# Editing a minibinder against a bacterial response regulator

The target is a bacterial response regulator.

Target sequence: MARILIVDDEVNVRMLYSEELEGEGYETLLAENVSEALAAVENDSPDLIILDIKLGDESGIDALMEIVERDKHLPVIINSAYSVYKDNFQTWAADAYIVKSVDLEPLKKKIGELLEKKGQA

Starting binder sequence: NPRRRLRQRLRDLLFPIFLAQFQEELVELQQELARLLQQRAEEGATDEINAKIEKTEDLIVEAKQEIADLIAKYKAFKAQDAIDNAAEQ

Predicted complex (target, then binder):
């Protein structure tokens, strides 16, 4: 059972994503800020991370860089309402950039693709 | 079906939040374009300024499309929710 870490400061995002992903057979871990996300990476062994770029006053890009530095093989999907960050070269360290939507099918498809690729490596 | 109704409610709560975030990006991009156009008018056209203007214009088109896509997806879910809720009764 794959563990998906959901990092977003909005409780309704965390709840919707958890509900949808657990319905697909994933275990979900929730973090509302960078400190909680890094703690989950260290202590709870997520298989994939869904990361919001804007986490209140904090930078999700900085979190991305710390995660990649610690584990280059941990898949990270950036999930953002802001398309301008696609051109920030630091976001290219993530494995995918998925624009936020009330339709989670593209996100679910990318999760499946990245987890399958990880299992082949 | 309580889990389906929960997902309906969560999407209803998220739509205005996401819409506001997308609209904030669009406003910021439009303000950046205005700054770049003023800079070009005052300092002269360079390849660098012209490239930034073109990039910002492309981002504005993309942001508008993403707003339209979000609205269309939400409307589709609301139409399906109405069908599903009527069938449940």
């Amino acid at each position: 059972m794959a563990r998906i870490l959901i990092v977003d400061d909005e409780v309704n995002v965390r709840m919707l994503y958890s509900e949808e992903l657990e319905g697909e057979g994933y275990e979900t871990l929730l973090a509302e800020n960078v400190s909680e996300a890094l703690a989950a990476v260290e202590n709870d062994s997520p298989d994939l991370i869904i990361l919001d770029i804007k986490l209140g006053d904090e930078s999700g890009i900085d979190a991305l860089m710390e995660i990649v530095e610690r584990d280059k093989h941990l898949p990270v999907i950036i999930n953002s309402a802001y398309s301008v960050y696609k051109d920030n070269f630091q976001t290219w360290a993530a494995d995918a950039y998925i624009v936020k939507s009330v339709d989670l099918e593209p996100l679910k498809k990318k999760i499946g693709e990245l987890l399958e690729k990880k299992g082949q490596a | 079906n309580p889990r389906r109704r929960l997902r309906q409610r969560l999407r209803d709560l998220l739509f205005p939040i996401f819409l506001a975030q997308f609209q904030e990006e669009l406003v910021e991009l439009q303000q950046e374009l205005a700054r770049l156009l003023q800079q070009r008018a005052e300092e002269g056209a360079t390849d660098e300024i012209n490239a930034k203007i073109e990039k910002t214009e492309d981002l504005i088109v993309e942001a508008k499309q993403e707003i339209a896509d979000l609205i269309a997806k939400y409307k589709a879910f609301k139409a399906q929710d109405a069908i599903d809720n009527a069938a449940e009764q």

All structures and binding outcomes here are computed from models of the complex rather than measured.

## Round 1: F77R

The edit under evaluation is F77R, and the resulting binder is predicted to hold the target about as tightly as the starting design. On the binder's second helix, F77 rests against target V102 and D103. Arginine could in principle pair with that aspartate, but it finds no lasting partner. The aromatic contact appears dispensable, and the starting sequence remains the working design.

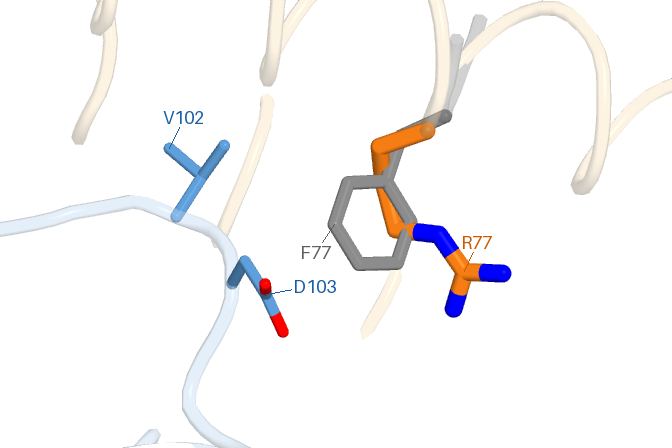
F77R is shown beside target V102 and D103, with the old side chain in gray, the new one in orange and target residues in blue. Only one of the repeated predictions is pictured each time, with dashes for its possible hydrogen bonds; only those that persist from model to model count as bonds in the text.

## Round 2: L29Q

With L29Q on the binder, predicted affinity roughly matches that of the working design. L29, on the first helix, only grazes target V84, so little is lost when glutamine makes no steady contact. Elsewhere, binder Q21 gains a hydrogen bond to target K100, while binder E25 loses one to target S83. The edit is not kept.

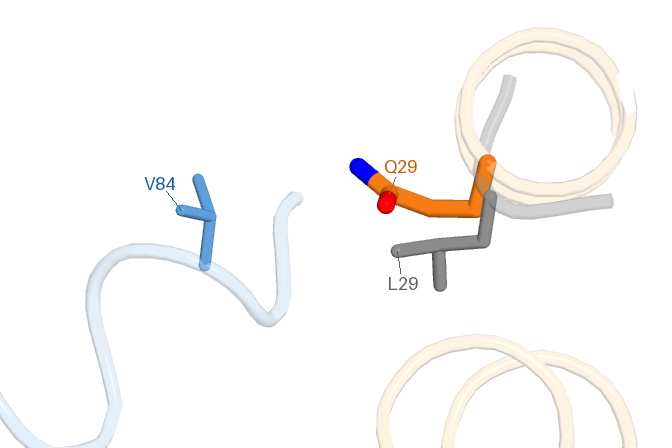
L29Q is shown with target V84.

## Round 3: F18S and E66F

Under F18S and E66F, predicted binding is far worse. In the working design, F18 on the first helix lies against target V13, K100 and S101. Binder E66, on the second, hydrogen-bonds to target S83, pairs with K86 and touches V99.

The variant cannot be placed reliably on the target, so its contacts are unknown. Removing a large nonpolar side chain could be costly, as could putting a bulky ring among polar partners, but this round cannot separate the two. Both edits are dropped.

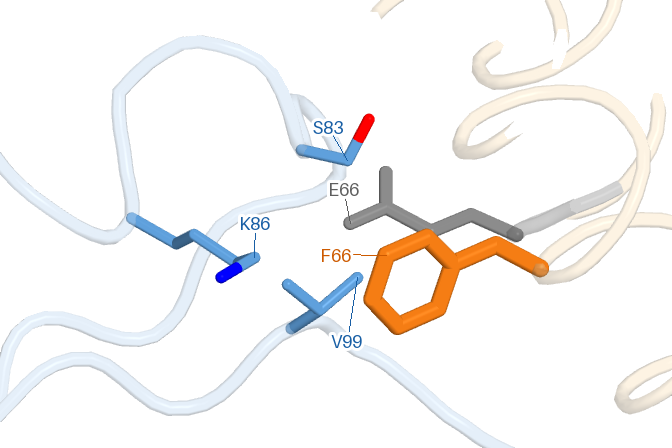
E66F is shown with target S83, K86 and V99.

## Round 4: E24L

Once E24L is made, the binder is expected to bind much as before. E24, on the first helix, hydrogen-bonds to target Y82, whereas leucine cannot form that bond and merely brushes the tyrosine. The bond seems to contribute little, and the working design is unchanged.

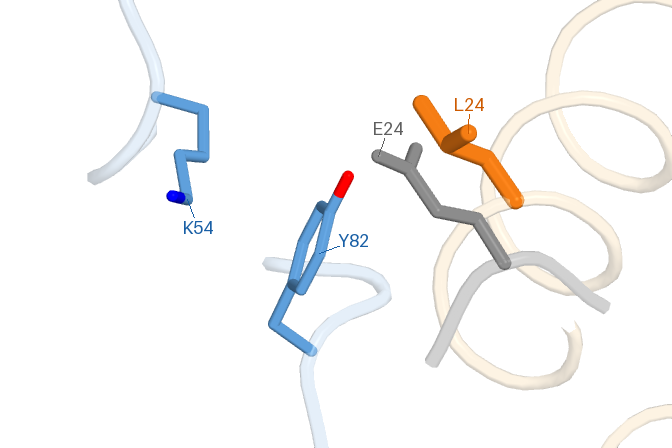
E24L is shown with target K54 and Y82.

## Round 5: L13A

The edit here is L13A, and the result is predicted to be a tighter binder than the working design. L13, on the first helix, presses against target N12, which the smaller alanine hardly reaches. The salt bridge between binder E62 and target K86 also disappears. These losses do not explain the gain, although a bulky nonpolar group may be an awkward neighbor for the polar asparagine. L13A enters the working design.

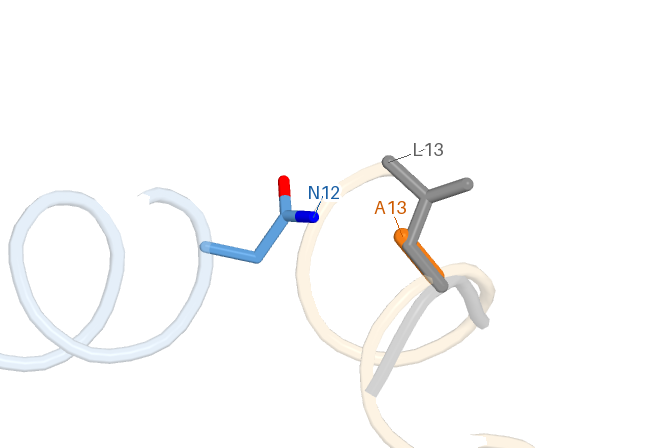
L13A is shown with target N12.

## Round 6: F22H and E28L

With F22H and E28L on the binder's first helix, computed affinity rises above that of the working design. F22 sits against target A81 and V99. Histidine gives up V99 but stays against A81, and its polar ring hydrogen-bonds to the target backbone at A81 and K100. E28L removes a salt bridge with target K54 and supplies no steady contact in return.

Elsewhere, binder E25 shifts its packing from target V84 to S83, binder E62 regains target K86, and binder L70 meets target S101. The new backbone bonds are a plausible source of the gain, but neither edit is tested alone. Both are carried forward.

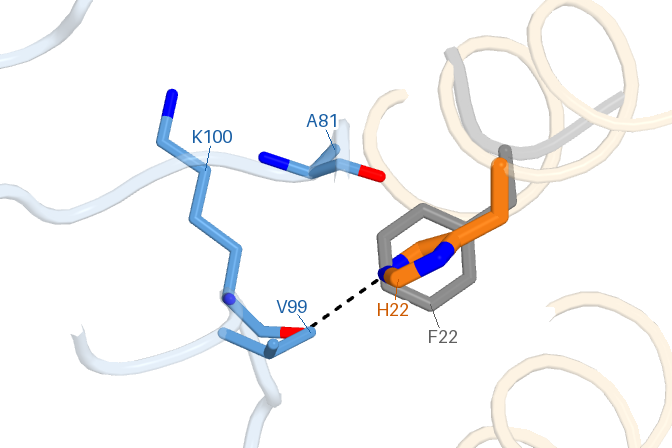
F22H is shown with target A81, V99 and K100.

## Round 7: E66S

Under E66S, modeled binding is essentially unaffected. Shortening this second-helix side chain removes its hydrogen bond to target S83 and most of its contact with V99. Glutamate therefore seems unnecessary here, which suggests that the drop in round 3 involves more than its removal. The working design keeps E66.

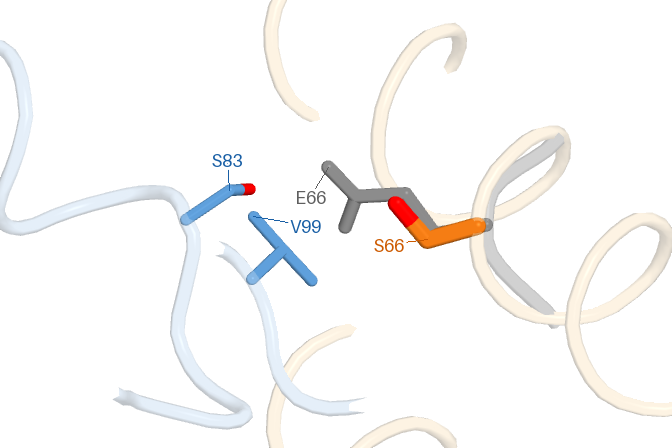
E66S is shown with target S83 and V99.

## Round 8: E25D and K73E

Once E25D and K73E are introduced, the binder is predicted to bind about as before. On the first helix, D25 preserves the packing against target Y82 and S83 and the hydrogen bonds to the backbone of S83 and V84. On the second, K73E replaces a salt bridge to target D103 with a close approach of like charges, but adds a hydrogen bond to target S101.

Among other shifts, binder E66 pairs with target K86, and binder H22 loses its bond to the backbone of target A81. Gains and losses may cancel, and neither edit is retained.

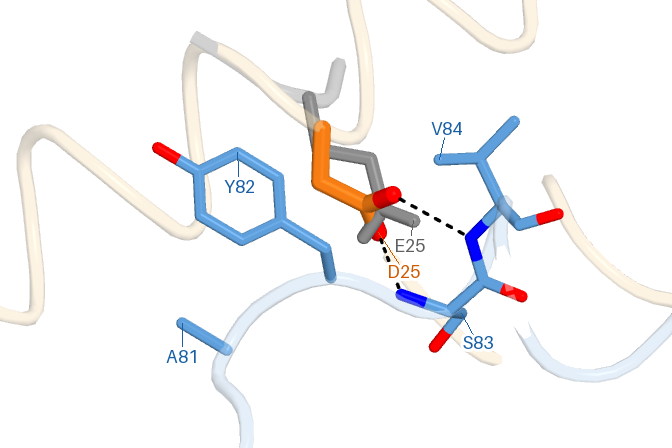
E25D is shown with target A81, Y82, S83 and V84.

## Round 9: E24Y

E24Y is evaluated next, and the resulting binder is predicted to be about as tight as the working design. Like leucine before it, tyrosine loses the hydrogen bond to target Y82 and scarcely touches that residue. Binder Q21 also loses contact with target Y82, while binder E25 gains a hydrogen bond to target S83. An aromatic ring offers no evident advantage, so E24 stays.

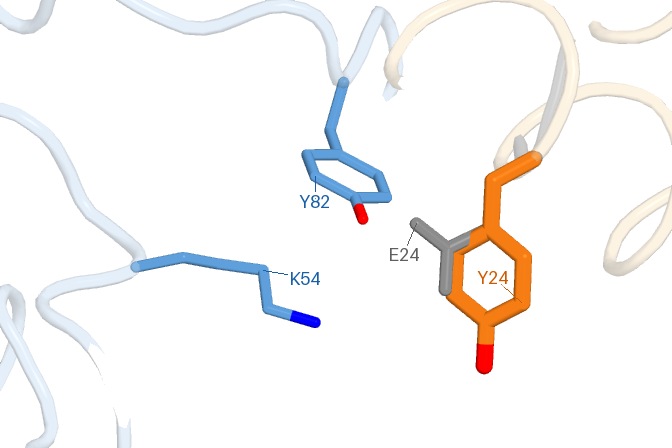
E24Y is shown with target K54 and Y82.

## Round 10: F15Y

With F15Y on the binder, computed affinity is about level with that of the working design. Either ring at this first-helix position only skims target V102, and the added hydroxyl finds no target partner. Binder E66 loses its hydrogen bond to target S83 at no apparent cost, in agreement with round 7. The edit is set aside.

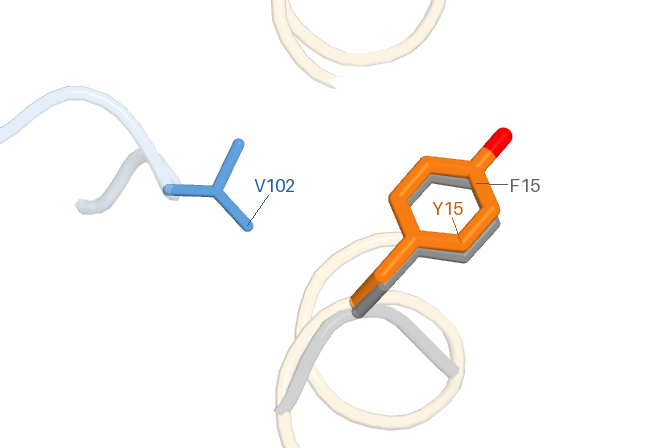
F15Y is shown with target V102.

## Round 11: E62Q

Under E62Q, predicted binding is little changed. E62, on the second helix, forms a salt bridge with target K86, while the similarly sized but neutral glutamine makes only glancing contact with target S83 and K86. The ion pair may add little because water competes for both charges. The working design retains E62.

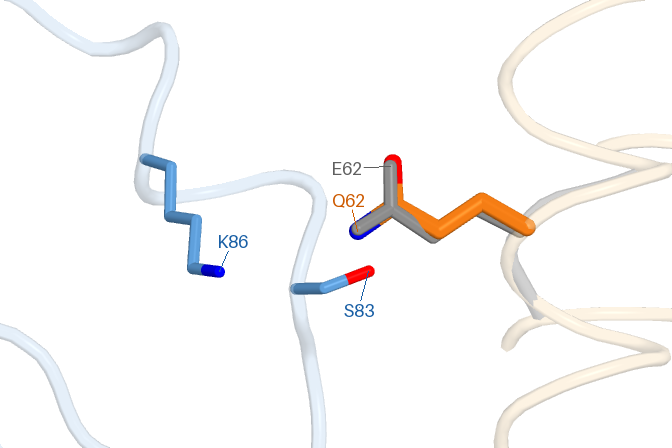
E62Q is shown with target S83 and K86.

## Round 12: K55Y

Once K55Y is in place, the binder is expected to hold the target much as before. K55, on the second helix, lies against target D87 and forms a salt bridge with it. Tyrosine maintains the packing and provides a hydrogen bond instead. The exchange appears even and is not carried forward.

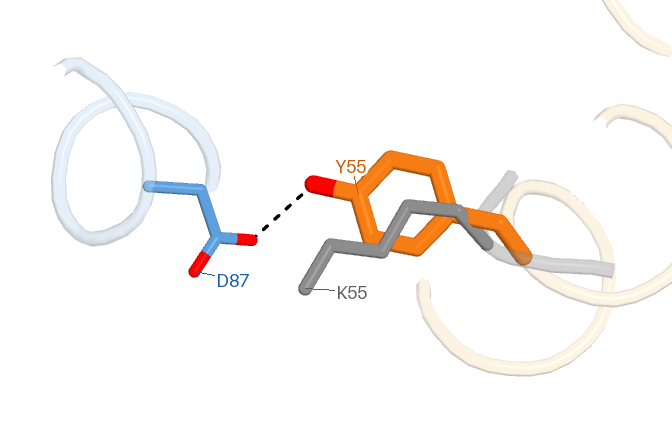
K55Y is shown with target D87.

## Round 13: K73L

The edit being evaluated is K73L, and it gives a binder predicted to be looser than the working design. Leucine still touches target D103 but cannot form lysine's salt bridge. Farther away, binder R11 loses its salt bridge with target E20, and binder R3 gains a hydrogen bond to the backbone of target E19.

Loss of positive charge is an incomplete explanation, since glutamate is tolerated here alongside E25D in round 8. More likely, the position benefits from a polar interaction with either target D103 or S101, which leucine cannot offer. K73 stays.

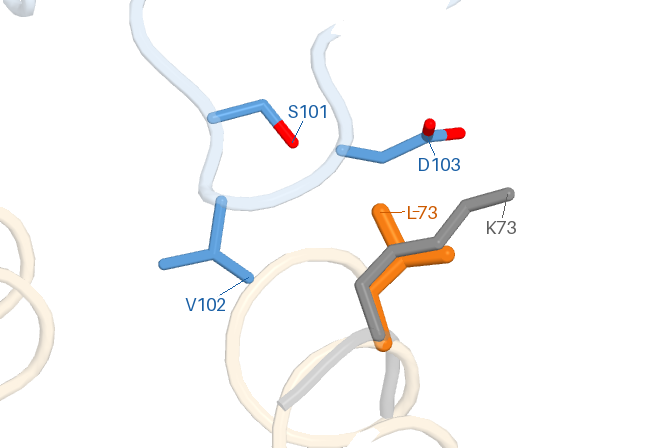
K73L is shown with target S101, V102 and D103.

## Round 14: L10I and F18I

With L10I and F18I on the first helix, modeled affinity approximately matches that of the working design. Binder L10 contacts target N12, M15 and L16, whereas I10 contacts L16, E19 and E20. Binder I18 keeps target K100 and S101 but no longer reaches V13.

Nearby, binder R7 leaves target L16 and E19, binder A13 meets target L16, and binder R3 reaches target G23 and E24. The helix seems to settle into a different but comparable fit, perhaps because both replacements remain hydrophobic. Neither is kept.

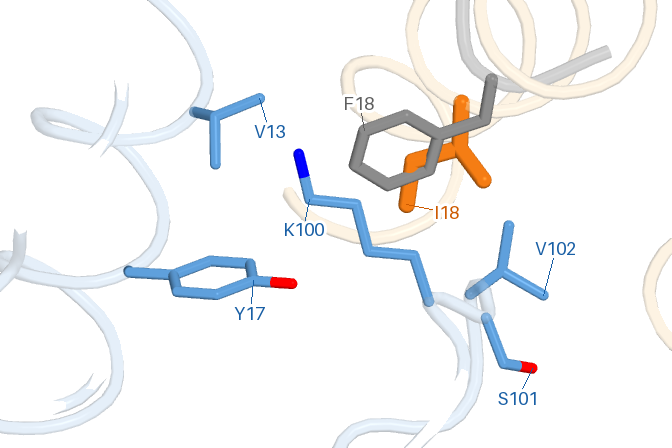
F18I is shown with target V13, Y17, K100, S101 and V102.

## Round 15: E25N

Under E25N, predicted binding is better. Asparagine keeps the hydrogen bonds to the target backbone at S83 and V84, adds one to the backbone of A81 and another to the S83 side chain, and nestles against A81 and Y82. Its amide can both donate and accept hydrogen bonds, which probably suits this stretch better than the acceptor-only carboxylate of glutamate or aspartate.

Binder E24 also gains a salt bridge with target K54, and binder L28 settles against target Y82 and V84. In exchange, binder Q21 loses its packing and H22 its hydrogen bond with target A81, and binder E62 parts from target K86. E25N joins the working design.

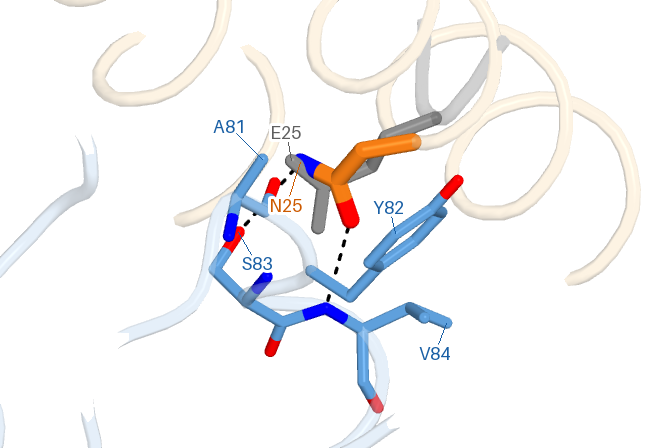
E25N is shown with target A81, Y82, S83 and V84.

## Round 16: H22E

Once H22E is made, the binder is predicted to bind much as it did. Glutamate stays against target A81 but lacks histidine's hydrogen bond to the backbone of target K100. Among the surrounding changes, binder L59 and E62 engage target K86, while binder E24 loses target K54. Histidine's bond appears dispensable or compensated in this setting, and the working design keeps H22.

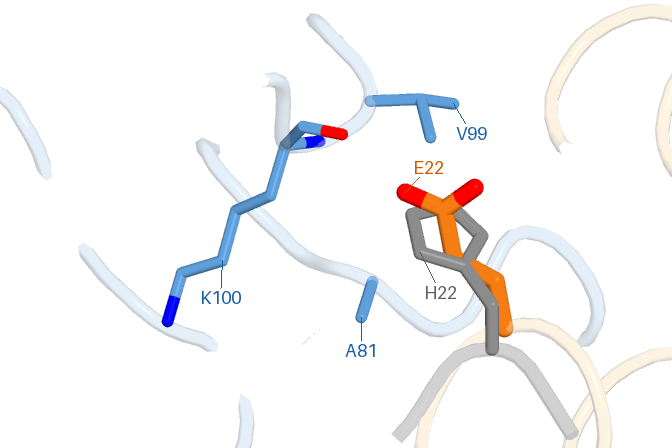
H22E is shown with target A81, V99 and K100.

## Round 17: R7M and F18R

R7M and F18R are evaluated together, and the resulting binder is predicted to be far looser than the working design. On the first helix, M7 preserves the packing against target L16, E19 and E20 but loses the salt bridge to E19. Binder R18 pairs with target E10, yet gives up V13 and brings a positive charge close to target K100. Binder R11 also loses target E20 and V102, and binder I17 loses target E10.

Position 18 is the likelier cause, because round 14 tolerates loss of the R7 salt bridge while keeping position 18 hydrophobic. That remains an inference from paired edits. Both are discarded.

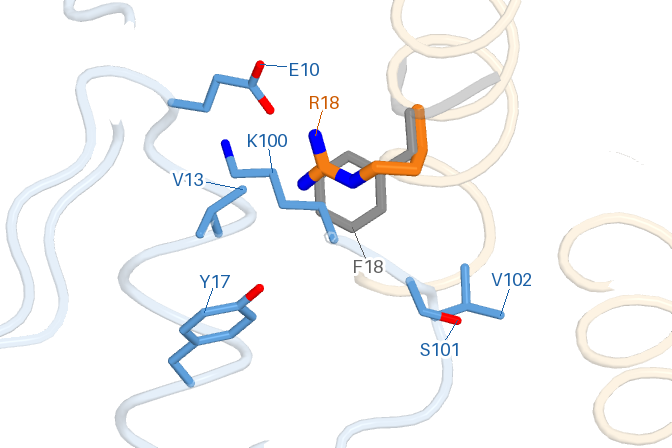
F18R is shown with target E10, V13, Y17, K100, S101 and V102.

## Round 18: L28M and K73D

With L28M and K73D on the binder, predicted affinity stays close to that of the working design. Methionine covers target Y82 and V84 as leucine does. Binder D73 sits near the like charge of target D103 but hydrogen-bonds to S101, echoing round 8, and binder E62 regains its salt bridge with target K86. The result fits a preference for a polar residue at position 73. Neither edit is adopted.

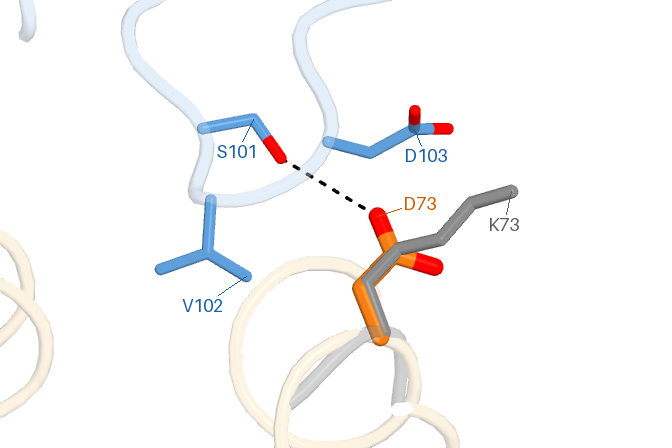
K73D is shown with target S101, V102 and D103.

## The resulting design

The best design of the series is the working design from round 15, which carries L13A, F22H, E25N and E28L. It is predicted to bind far better than the start, and its interface is modeled with confidence.

Final binder sequence: NPRRRLRQRLRDALFPIFLAQHQENLVLLQQELARLLQQRAEEGATDEINAKIEKTEDLIVEAKQEIADLIAKYKAFKAQDAIDNAAEQ

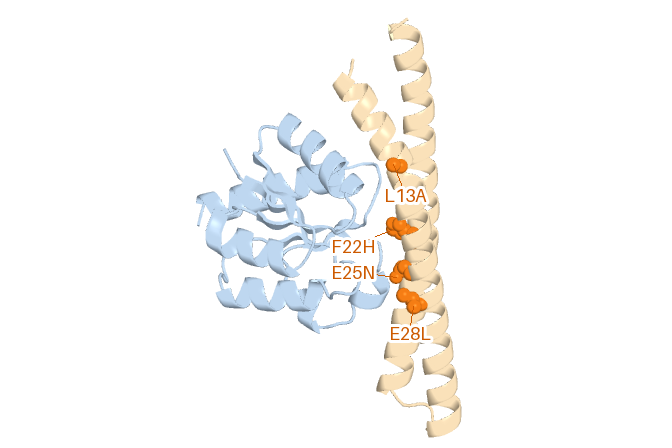
The whole final complex is shown with the target in pale blue, the binder in pale orange and the side chains that differ from the start as orange spheres.

## What this target wants from a binder

The predictions favor a first helix with a hydrophobic face. Binder L10, L14 and F18 cover the target surface around N12, V13, M15 and L16, with F18 extending to target K100 and S101. Isoleucines at binder positions 10 and 18 are tolerated together. Beside this patch, binder R3, R7 and R11 pair with target E19 and E20, and binder position 13 does better with alanine than with leucine.

Farther along that helix, the models favor hydrogen bonds to the target backbone from A81 to V84, with asparagine at binder position 25 the best-supported choice. Binder H22 and L28 are favored as a pair, although glutamate at 22 and methionine at 28 are each tolerated in later variants.

On the second helix, the predictions favor a polar residue at position 73 that can reach target D103 or S101. The single edits tried at binder positions 15, 24, 29, 55, 62, 66 and 77 make little difference, so a visible contact need not be an important one.

The predictions argue against leucine at binder position 73 and, most strongly, against F18S with E66F and R7M with F18R. Both pairs put a polar or charged residue at position 18, so the cautious choice is to keep that position hydrophobic.